Side-chain replacements in a nanobody against a Synechococcus protein

Our target is a prepilin-type cleavage/methylation domain-containing protein from an unclassified Synechococcus.

Here is the target sequence: MTLVEVMVSSVVFALAANGSAQLWGSAMAWNHRAEQRQELLSQLDLVLLQRERALRVAAAGVTAPMSCGAAAAWMDLQLSAAGGPVPEGVTLTTDAGETDGAGALWLTATADGLERKRLFAPAAHGLCRP

And here is the starting nanobody, numbered sequentially along its chain: QVQLQESGGGLVQPGGSLRLSCAASGFTSDLSMIGWVRQAPGEGREWVSAITWNFGFKYYADSVKGRFTIARDNVKNTLYLLMDSLKSDDTAVYYCAREEFSEGIGRPEKIYWGQGTQVTVSS

Here is the predicted structure of the unmutated complex.
């Protein structure tokens, strides 16, 4: 084995080891970002779930029939103001659903550019008959 | 205490327009809806339009959809009802009303009423 062969082999090994470390570091950073993203999405889902629970509790106390349009307004009120504190950095909004005459709402939870949304229909909560 | 004062009623010809205002004060709860109820002579009260306080979701009765517009100015604490394409059937006393709810209870705990403003649509 020549000195040149030993030197070339050592350089090739060092380049391969460095390239592997950089790939490993990039994979670890990517995995950490994915975990943070998934945890945030889970927090958004929890916020929506707690608002749905608050809505179910309030709906159980409604005994008088109302139109589906009026029921949608009532649901918007309950979803916006009931269900406990909203975590820092989370924004809740509602939008009218695209169900003519049924009076549905989208509730959207947004944080750090991520969003989760849930459709709420008054008829599904027994508040009206479409 | 919650106070509601309506203004802007009057006499208008069919097809005309009118804007009602409701000056509101003393609000203590975000769990509330505010809107307009009308009562024609010899008839019961009818919700015309309402808006939720936090997200601003708007409700309209079928008889007024496309003709009436509800709006709220949170800075001035004022509710508006813009009435276009008025018909003789719209003749009524218009009341500003606010329903307040308690968390977890589906029926209003308190209902506040204004004194009413007369709207007359006649040629």
């Amino acid at each position: 084995m020549t000195l040149v062969e030993v030197m070339v082999s050592s350089v090739v090994f060092a380049l391969a080891a460095n390239g592997s470390a950089q790939l490993w570091g990039s994979a670890m950073a990517w995995n950490h970002r994915a975990e943070q993203r998934q945890e945030l999405l889970s927090q958004l889902d929890l916020v929506l779930l707690q608002r749905e629970r608050a809505l179910r509790v309030a709906a159980a106390g409604v005994t008088a029939p109302m139109s589906c349009g009026a029921a949608a307004a009532w649901m918007d009120l309950q979803l916006s103001a009931a269900g406990g504190p909203v975590p820092e950095g989370v924004t809740l909004t509602t939008d009218a659903g695209e169900t003519d005459g049924a009076g549905a709402l989208w509730l959207t939870a947004t944080a750090d550019g991520l969003e989760r949304k849930r459709l709420f229909a008054p008829a599904a909560h027994g508040l009206c008959r479409p | 205490q919650v106070q509601l004062q309506e203004s802007g009623g009057g006499l208008v010809q069919p097809g005309g327009s009118l804007r009602l205002s409701c000056a509101a004060s003393g609000f203590t709860s975000d769990l509330s809806m505010i809107g307009w109820v009308r009562q024609a002579p010899g008839e019961g009260r009818e919700w015309v339009s309402a808006i939720t306080w936090n997200f601003g979701f708007k409700y309209y009765a079928d008889s007024v959809k496309g003709r009436f517009t509800i709006a709220r100015d949170n800075v001035k604490n004022t509710l508006y009802l813009l009435m276009d394409s008025l018909k003789s059937d719209d003749t009524a006393v218009y009341y500003c009303a606010r329903e307040e709810f308690s968390e977890g209870i589906g029926r209003p705990e308190k209902i506040y009423w204004g004194q009413g403003t007369q709207v007359t649509v006649s040629s």

All structures and binding changes are computed predictions, and none is confirmed by measurement.

We begin with T52N/F55S, and there is reason to expect that it makes binding weaker. In the starting binder's CDR2 loop, Thr52 hydrogen-bonds to target Asp76, while Phe55 lies across target Asp76, Ser80 and Leu92 through Thr94. The variant cannot be placed reliably, and we cannot separate the two replacements. The starting design remains our incumbent, the best so far.

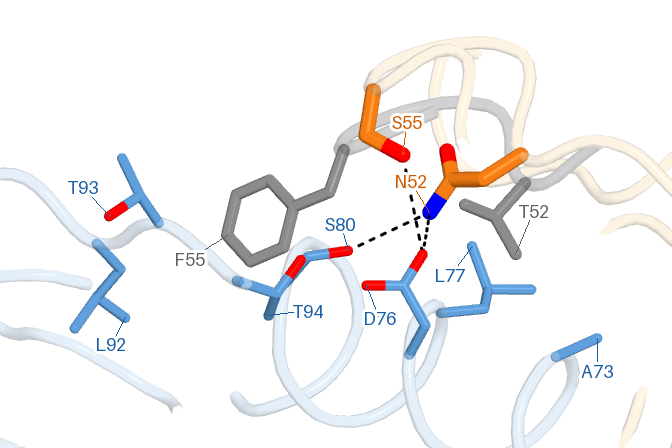
T52N/F55S, with old side chains gray, new ones orange and target residues, including Asp76, Ser80 and Thr94, blue. These views use one predicted model apiece and draw its polar contacts as dashes; the discussion ignores those that don't recur across predictions.

Should the binder carry F57I, its predicted affinity will fall. Phe57, also in CDR2, rests against target Ala72, Ala73, Asp76 and Leu105. Branched isoleucine may fit that surface less well, but we have no dependable structure to check.

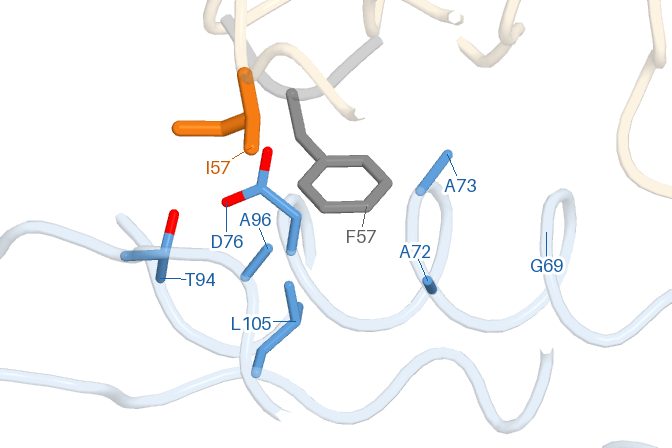
F57I beside target Ala72, Ala73, Asp76 and Leu105.

So, the F57N variant versus the incumbent: the variant is predicted to bind far tighter. Asn57 trades most of the ring's packing for hydrogen bonds to target Asp76 and Thr94, suggesting that this spot prefers a compact polar group to a hydrophobic one. Elsewhere, binder Met33 reaches target Trp74, and framework Trp47 takes over from binder Tyr59 against target Gly69 and Ala70. We carry F57N forward.

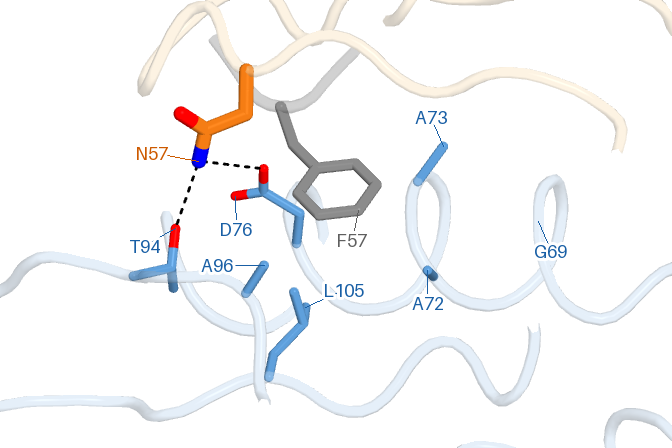
F57N beside target Ala73, Asp76 and Thr94.

Under I105P, the computed affinity moves sharply downward. The binder's Ile105, in CDR3, only grazes target Ala58 and Gln78, so its contacts hardly explain this. Proline may distort the loop by restricting its backbone, though the variant yields no trustworthy pose.

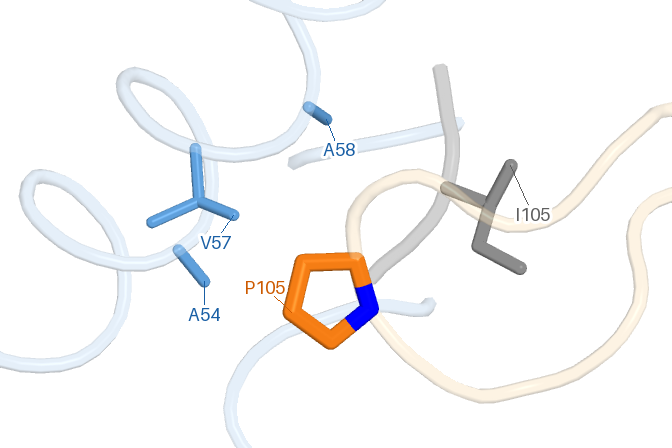
I105P near target Ala54, Val57 and Ala58.

Once L31I is introduced, modelled binding becomes neither appreciably tighter nor weaker. Either side chain at this CDR1 position sits against target Leu77 and Ala81. A backbone hydrogen bond from binder Gly106 to target Ala58 disappears at no evident cost. The incumbent keeps leucine.

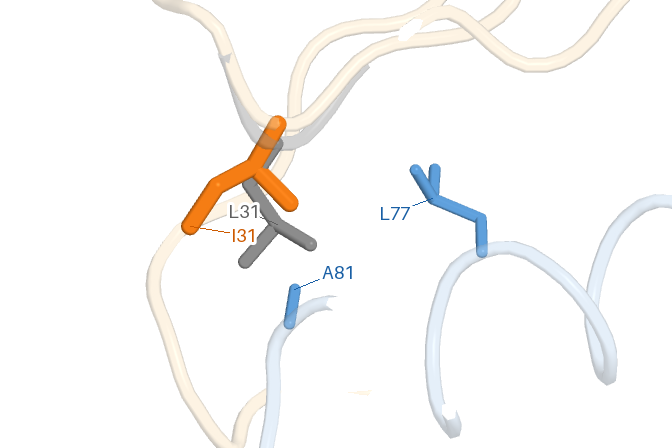
L31I beside target Leu77 and Ala81.

Against the incumbent, S32I/N57K is predicted to leave us with a much poorer binder. Binder Ser32 only brushes target Leu77, whereas Asn57 hydrogen-bonds to target Asp76 and Thr94. Lysine could in principle pair with aspartate, yet may be too long here. Without a reliable pose or separate trials, either replacement could be responsible.

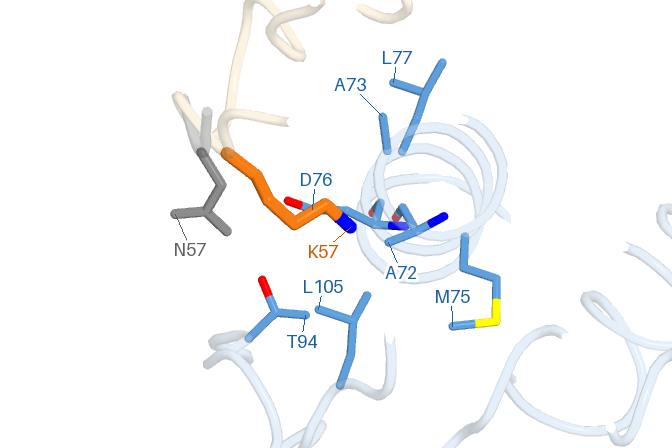
N57K, with the variant laid onto the earlier design's pose, near target Asp76 and Thr94.

There is reason to expect that F55N makes binding stronger. The ring's broad packing gives way to hydrogen bonds from Asn55 to target Asp76, Ser80 and Thr94. An amide both donates and accepts such bonds, which plausibly suits this polar patch. Binder Asn57 also gains a bond to the backbone of target Thr94, and binder Leu31 and Asn54 meet target Ala82 and Ala81 respectively, although binder Gly106 loses its bond to target Ala58. This becomes the incumbent.

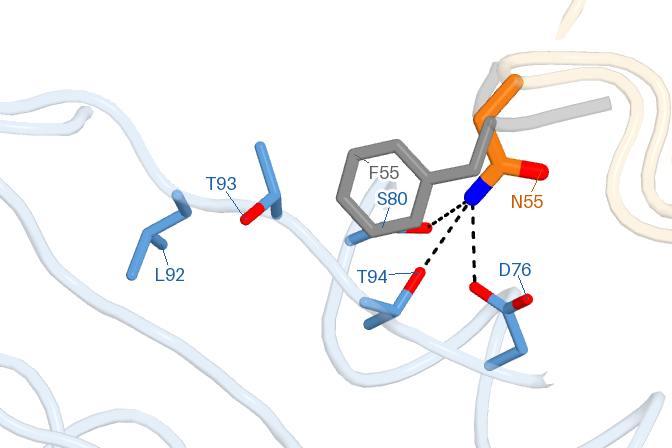
F55N beside target Asp76, Ser80 and Thr94.

Should the binder carry N54L/E103D, its affinity is expected to fall steeply. Asn54 hydrogen-bonds to target Ser80 and leans on Ala81; leucine cannot make that bond and scarcely reaches the surface. Binder position 103 makes only glancing contact before and after. Packing by binder Leu31, Met33 and Tyr59 also thins, so the lost bond may be only part of the explanation.

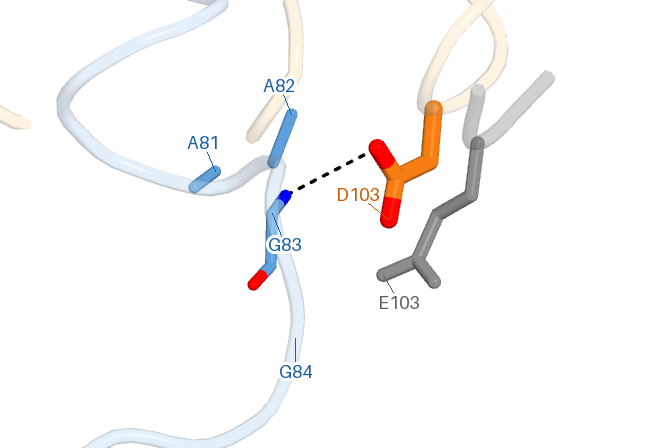
E103D near target Ala81 through Gly84.

So, Y59W/G106L versus the incumbent: the variant binds far more weakly in the prediction. Binder Tyr59 lies against target Ala72, Ala73 and Ala96 and hydrogen-bonds to Asp76, while the backbone of binder Gly106 bonds to target Trp74. Both replacements add bulk, and one removes a bonding hydroxyl, but no credible pose emerges to tell us what matters.

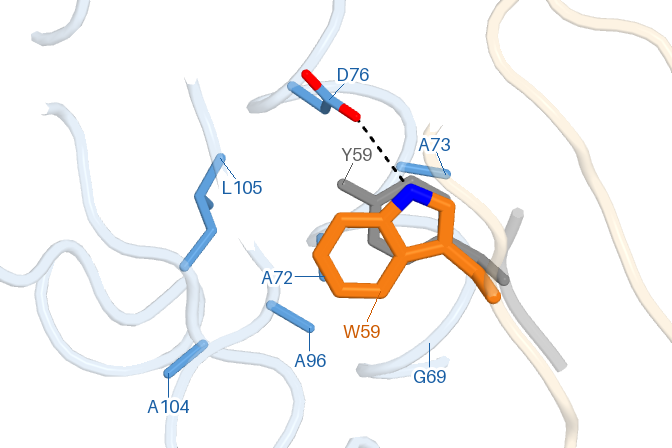
Y59W beside target Ala72, Ala73, Asp76 and Ala96.

Under L31V/M33L, the predicted affinity moves upward. In CDR1, Val31 keeps the contacts with target Ala81 and Ala82, Leu33 keeps those with target Ala73 and Trp74, and both now engage target Leu77. The pair seems to fit this hydrophobic helix face more snugly. We carry both forward without crediting either alone.

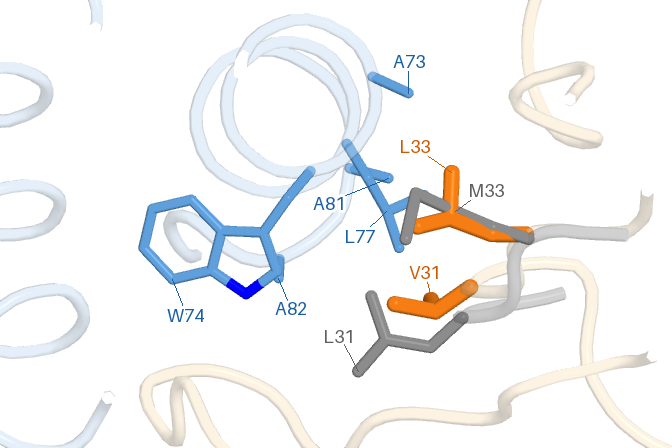
L31V/M33L beside target Ala73, Trp74, Leu77, Ala81 and Ala82.

Once F101Y is introduced, the nanobody is expected to bind about as tightly as before. Both rings at this CDR3 position nestle against target Trp74 and Leu77, and the added hydroxyl apparently contributes little. Phe101 stays.

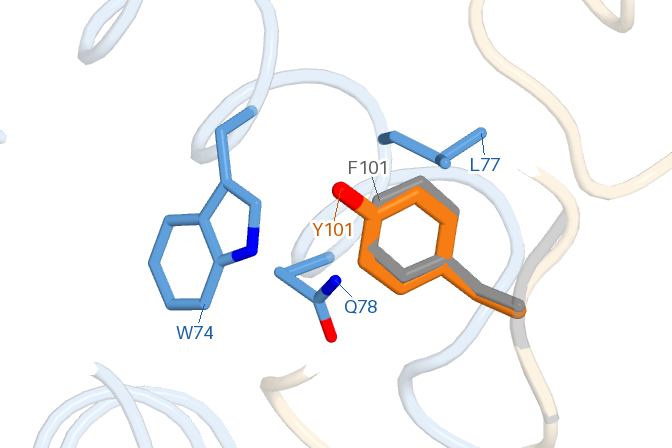
F101Y beside target Trp74, Leu77 and Gln78.

Against the incumbent, V31W/A50I is predicted to give a far poorer binder. Trp31 touches target Ser80 and Ala81 but gives up valine's hold on Leu77 and Ala82. Binder Glu103 and Gly104 also let go of target Ala82. Ile50 presses on target Ala70 and Ala73, where alanine made little contact. Added bulk at either site may shift the binder out of its fit.

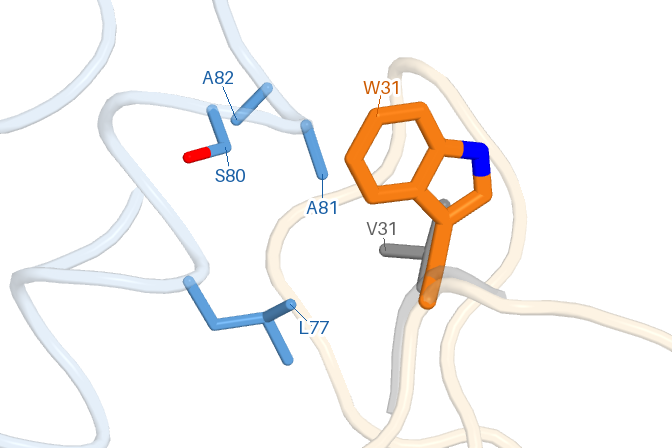
V31W beside target Leu77, Ser80, Ala81 and Ala82.

There is reason to expect that N54D makes binding much weaker. Binder Asn54 bonds to target Ser80 and rests on Ala81, while the variant has no convincing placement. Aspartate is nearly the same shape, so the likely trouble is the loss of a hydrogen-bond donor, or a negative charge in a loop facing target Asp76.

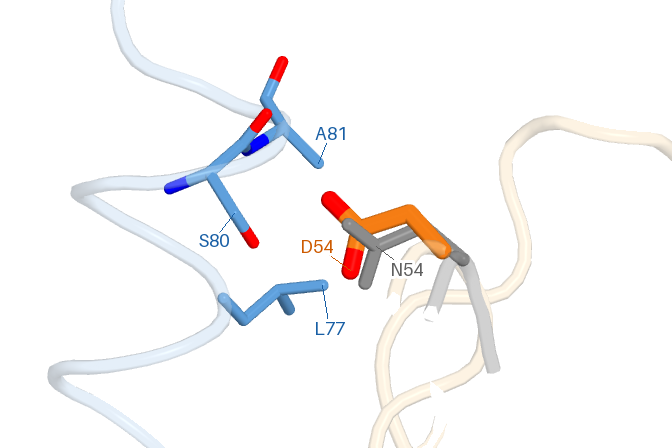
N54D, with the variant laid onto the earlier design's pose, near target Leu77, Ser80 and Ala81.

Should the binder carry N57H/G106M, its computed affinity will fall. His57 still bonds to target Asp76 and Thr94, but lacks asparagine's bond to the Thr94 backbone. Met106 exchanges glycine's backbone bond to target Trp74 for packing against target Ala54, Ala58, Gln78 and Ala82. Perhaps the new packing cannot repay the lost bonds, though this trial isolates neither replacement.

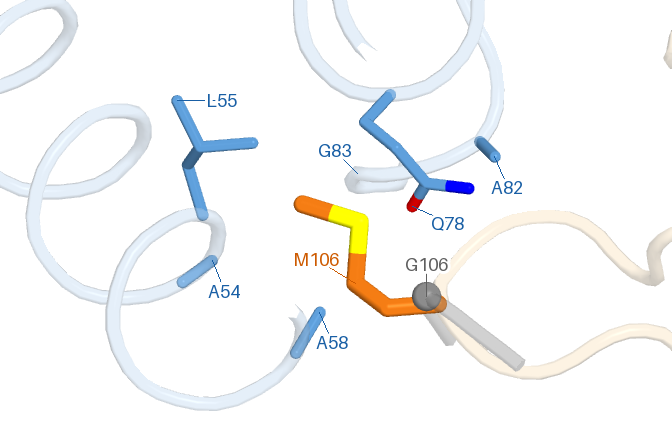
G106M, with the old binder laid onto the new pose, near target Ala54, Ala58, Gln78 and Ala82.

So, N54I/S102E versus the incumbent: the variant is modelled as the weaker binder. Ile54 keeps the contact with target Ala81 but loses the hydrogen bond to Ser80, and binder Thr52 slips off target Ala73. Glu102 finds no lasting partner where serine skimmed target Ala82. This again fits a role for the amide at 54, although the added charge could contribute.

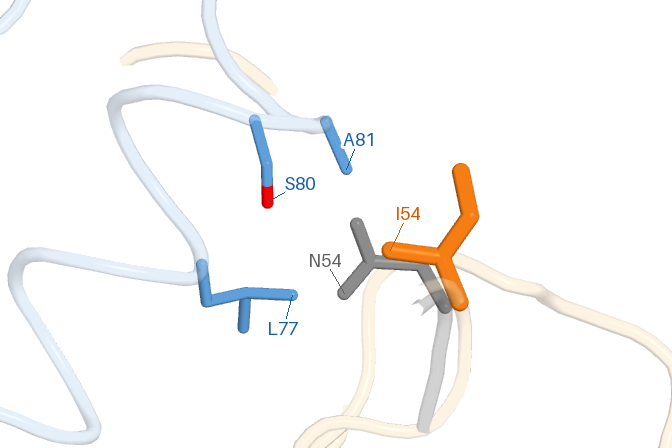
N54I beside target Leu77, Ser80 and Ala81.

Under F101L, the predicted affinity moves downward. Leucine retains target Leu77 and picks up Gln78 and Ala82, but leaves Trp74. Binder Val31 and Thr52 lose some packing, and Asn54 loses its bond to target Ser80. Since tyrosine is tolerated here, an aromatic ring against target Trp74 seems to matter.

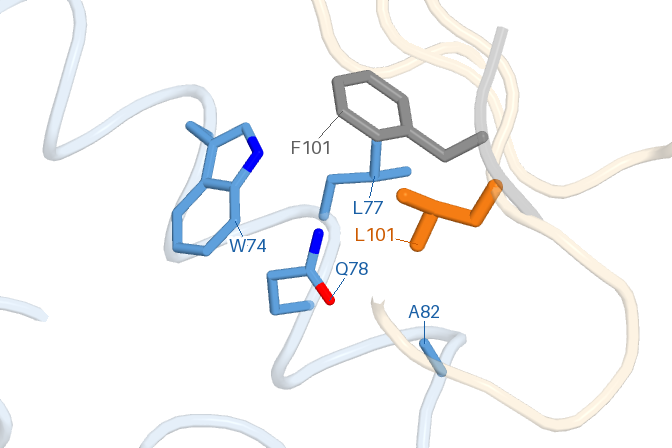
F101L beside target Trp74, Leu77, Gln78 and Ala82.

Once D30N is introduced, expected binding stays about the same. Either residue makes only marginal contact with target Leu77, so this charge appears unimportant. Binder Glu103 loses contact with target Ala82 without a clear penalty, and we keep the incumbent.

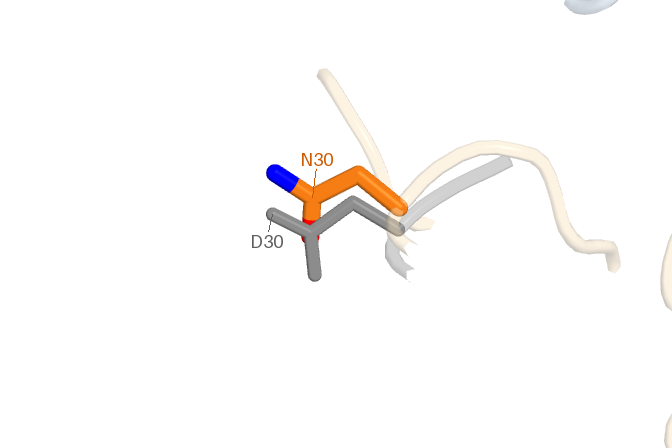
D30N, with no target residue close enough to be drawn.

Against the incumbent, F101P is predicted to leave a much poorer binder. Proline removes the aromatic ring that meets target Trp74 and Leu77, and it constrains the CDR3 backbone. Either could hurt, but the variant's position is too uncertain to say more.

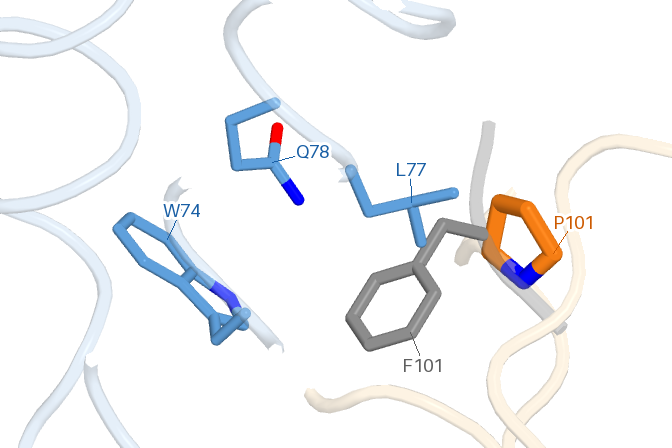
F101P, with the variant laid onto the earlier design's pose, near target Trp74, Leu77 and Gln78.

The best design overall carries L31V/M33L/F55N/F57N. It is predicted to bind far better than the start, with a confidently modelled interface.

Here is its sequence: QVQLQESGGGLVQPGGSLRLSCAASGFTSDVSLIGWVRQAPGEGREWVSAITWNNGNKYYADSVKGRFTIARDNVKNTLYLLMDSLKSDDTAVYYCAREEFSEGIGRPEKIYWGQGTQVTVSS

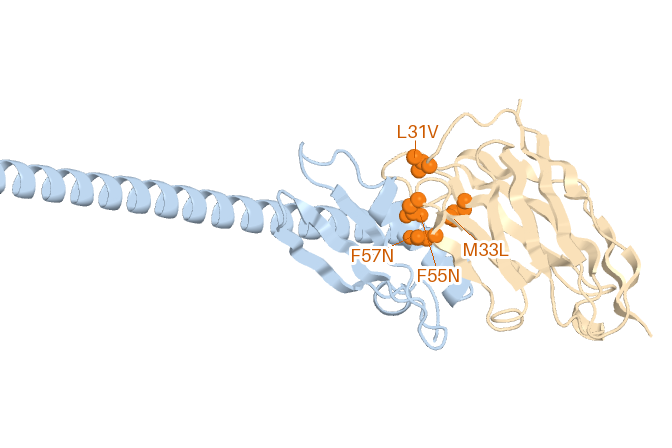
The whole final complex, with the target pale blue, the binder pale orange and the side chains that differ from the start as orange spheres.

What, then, does this target want? At its polar patch of Asp76, Ser80 and Thr94, the predictions favor compact, neutral hydrogen-bonding side chains: asparagines at binder positions 54, 55 and 57, with binder Thr52 and Tyr59 alongside. On its hydrophobic face of Ala73, Trp74, Leu77, Ala81 and Ala82, they favor modest aliphatic side chains, binder Val31 and Leu33 together, and phenylalanine or tyrosine at 101. Around these, binder Trp47 covers target Gly69 and Ala70, and the backbones of binder Gly104 and Gly106 bond to target Ala82 and Trp74 respectively.

In the binder, the predictions argue against proline at 101 or 105, leucine at 101, aspartate at 54 and hydrophobic residues at 57. More tentatively, since these come only in paired replacements, they discourage hydrophobic residues at 54, lysine or histidine at 57, and much added bulk at 31, 50, 59 or 106.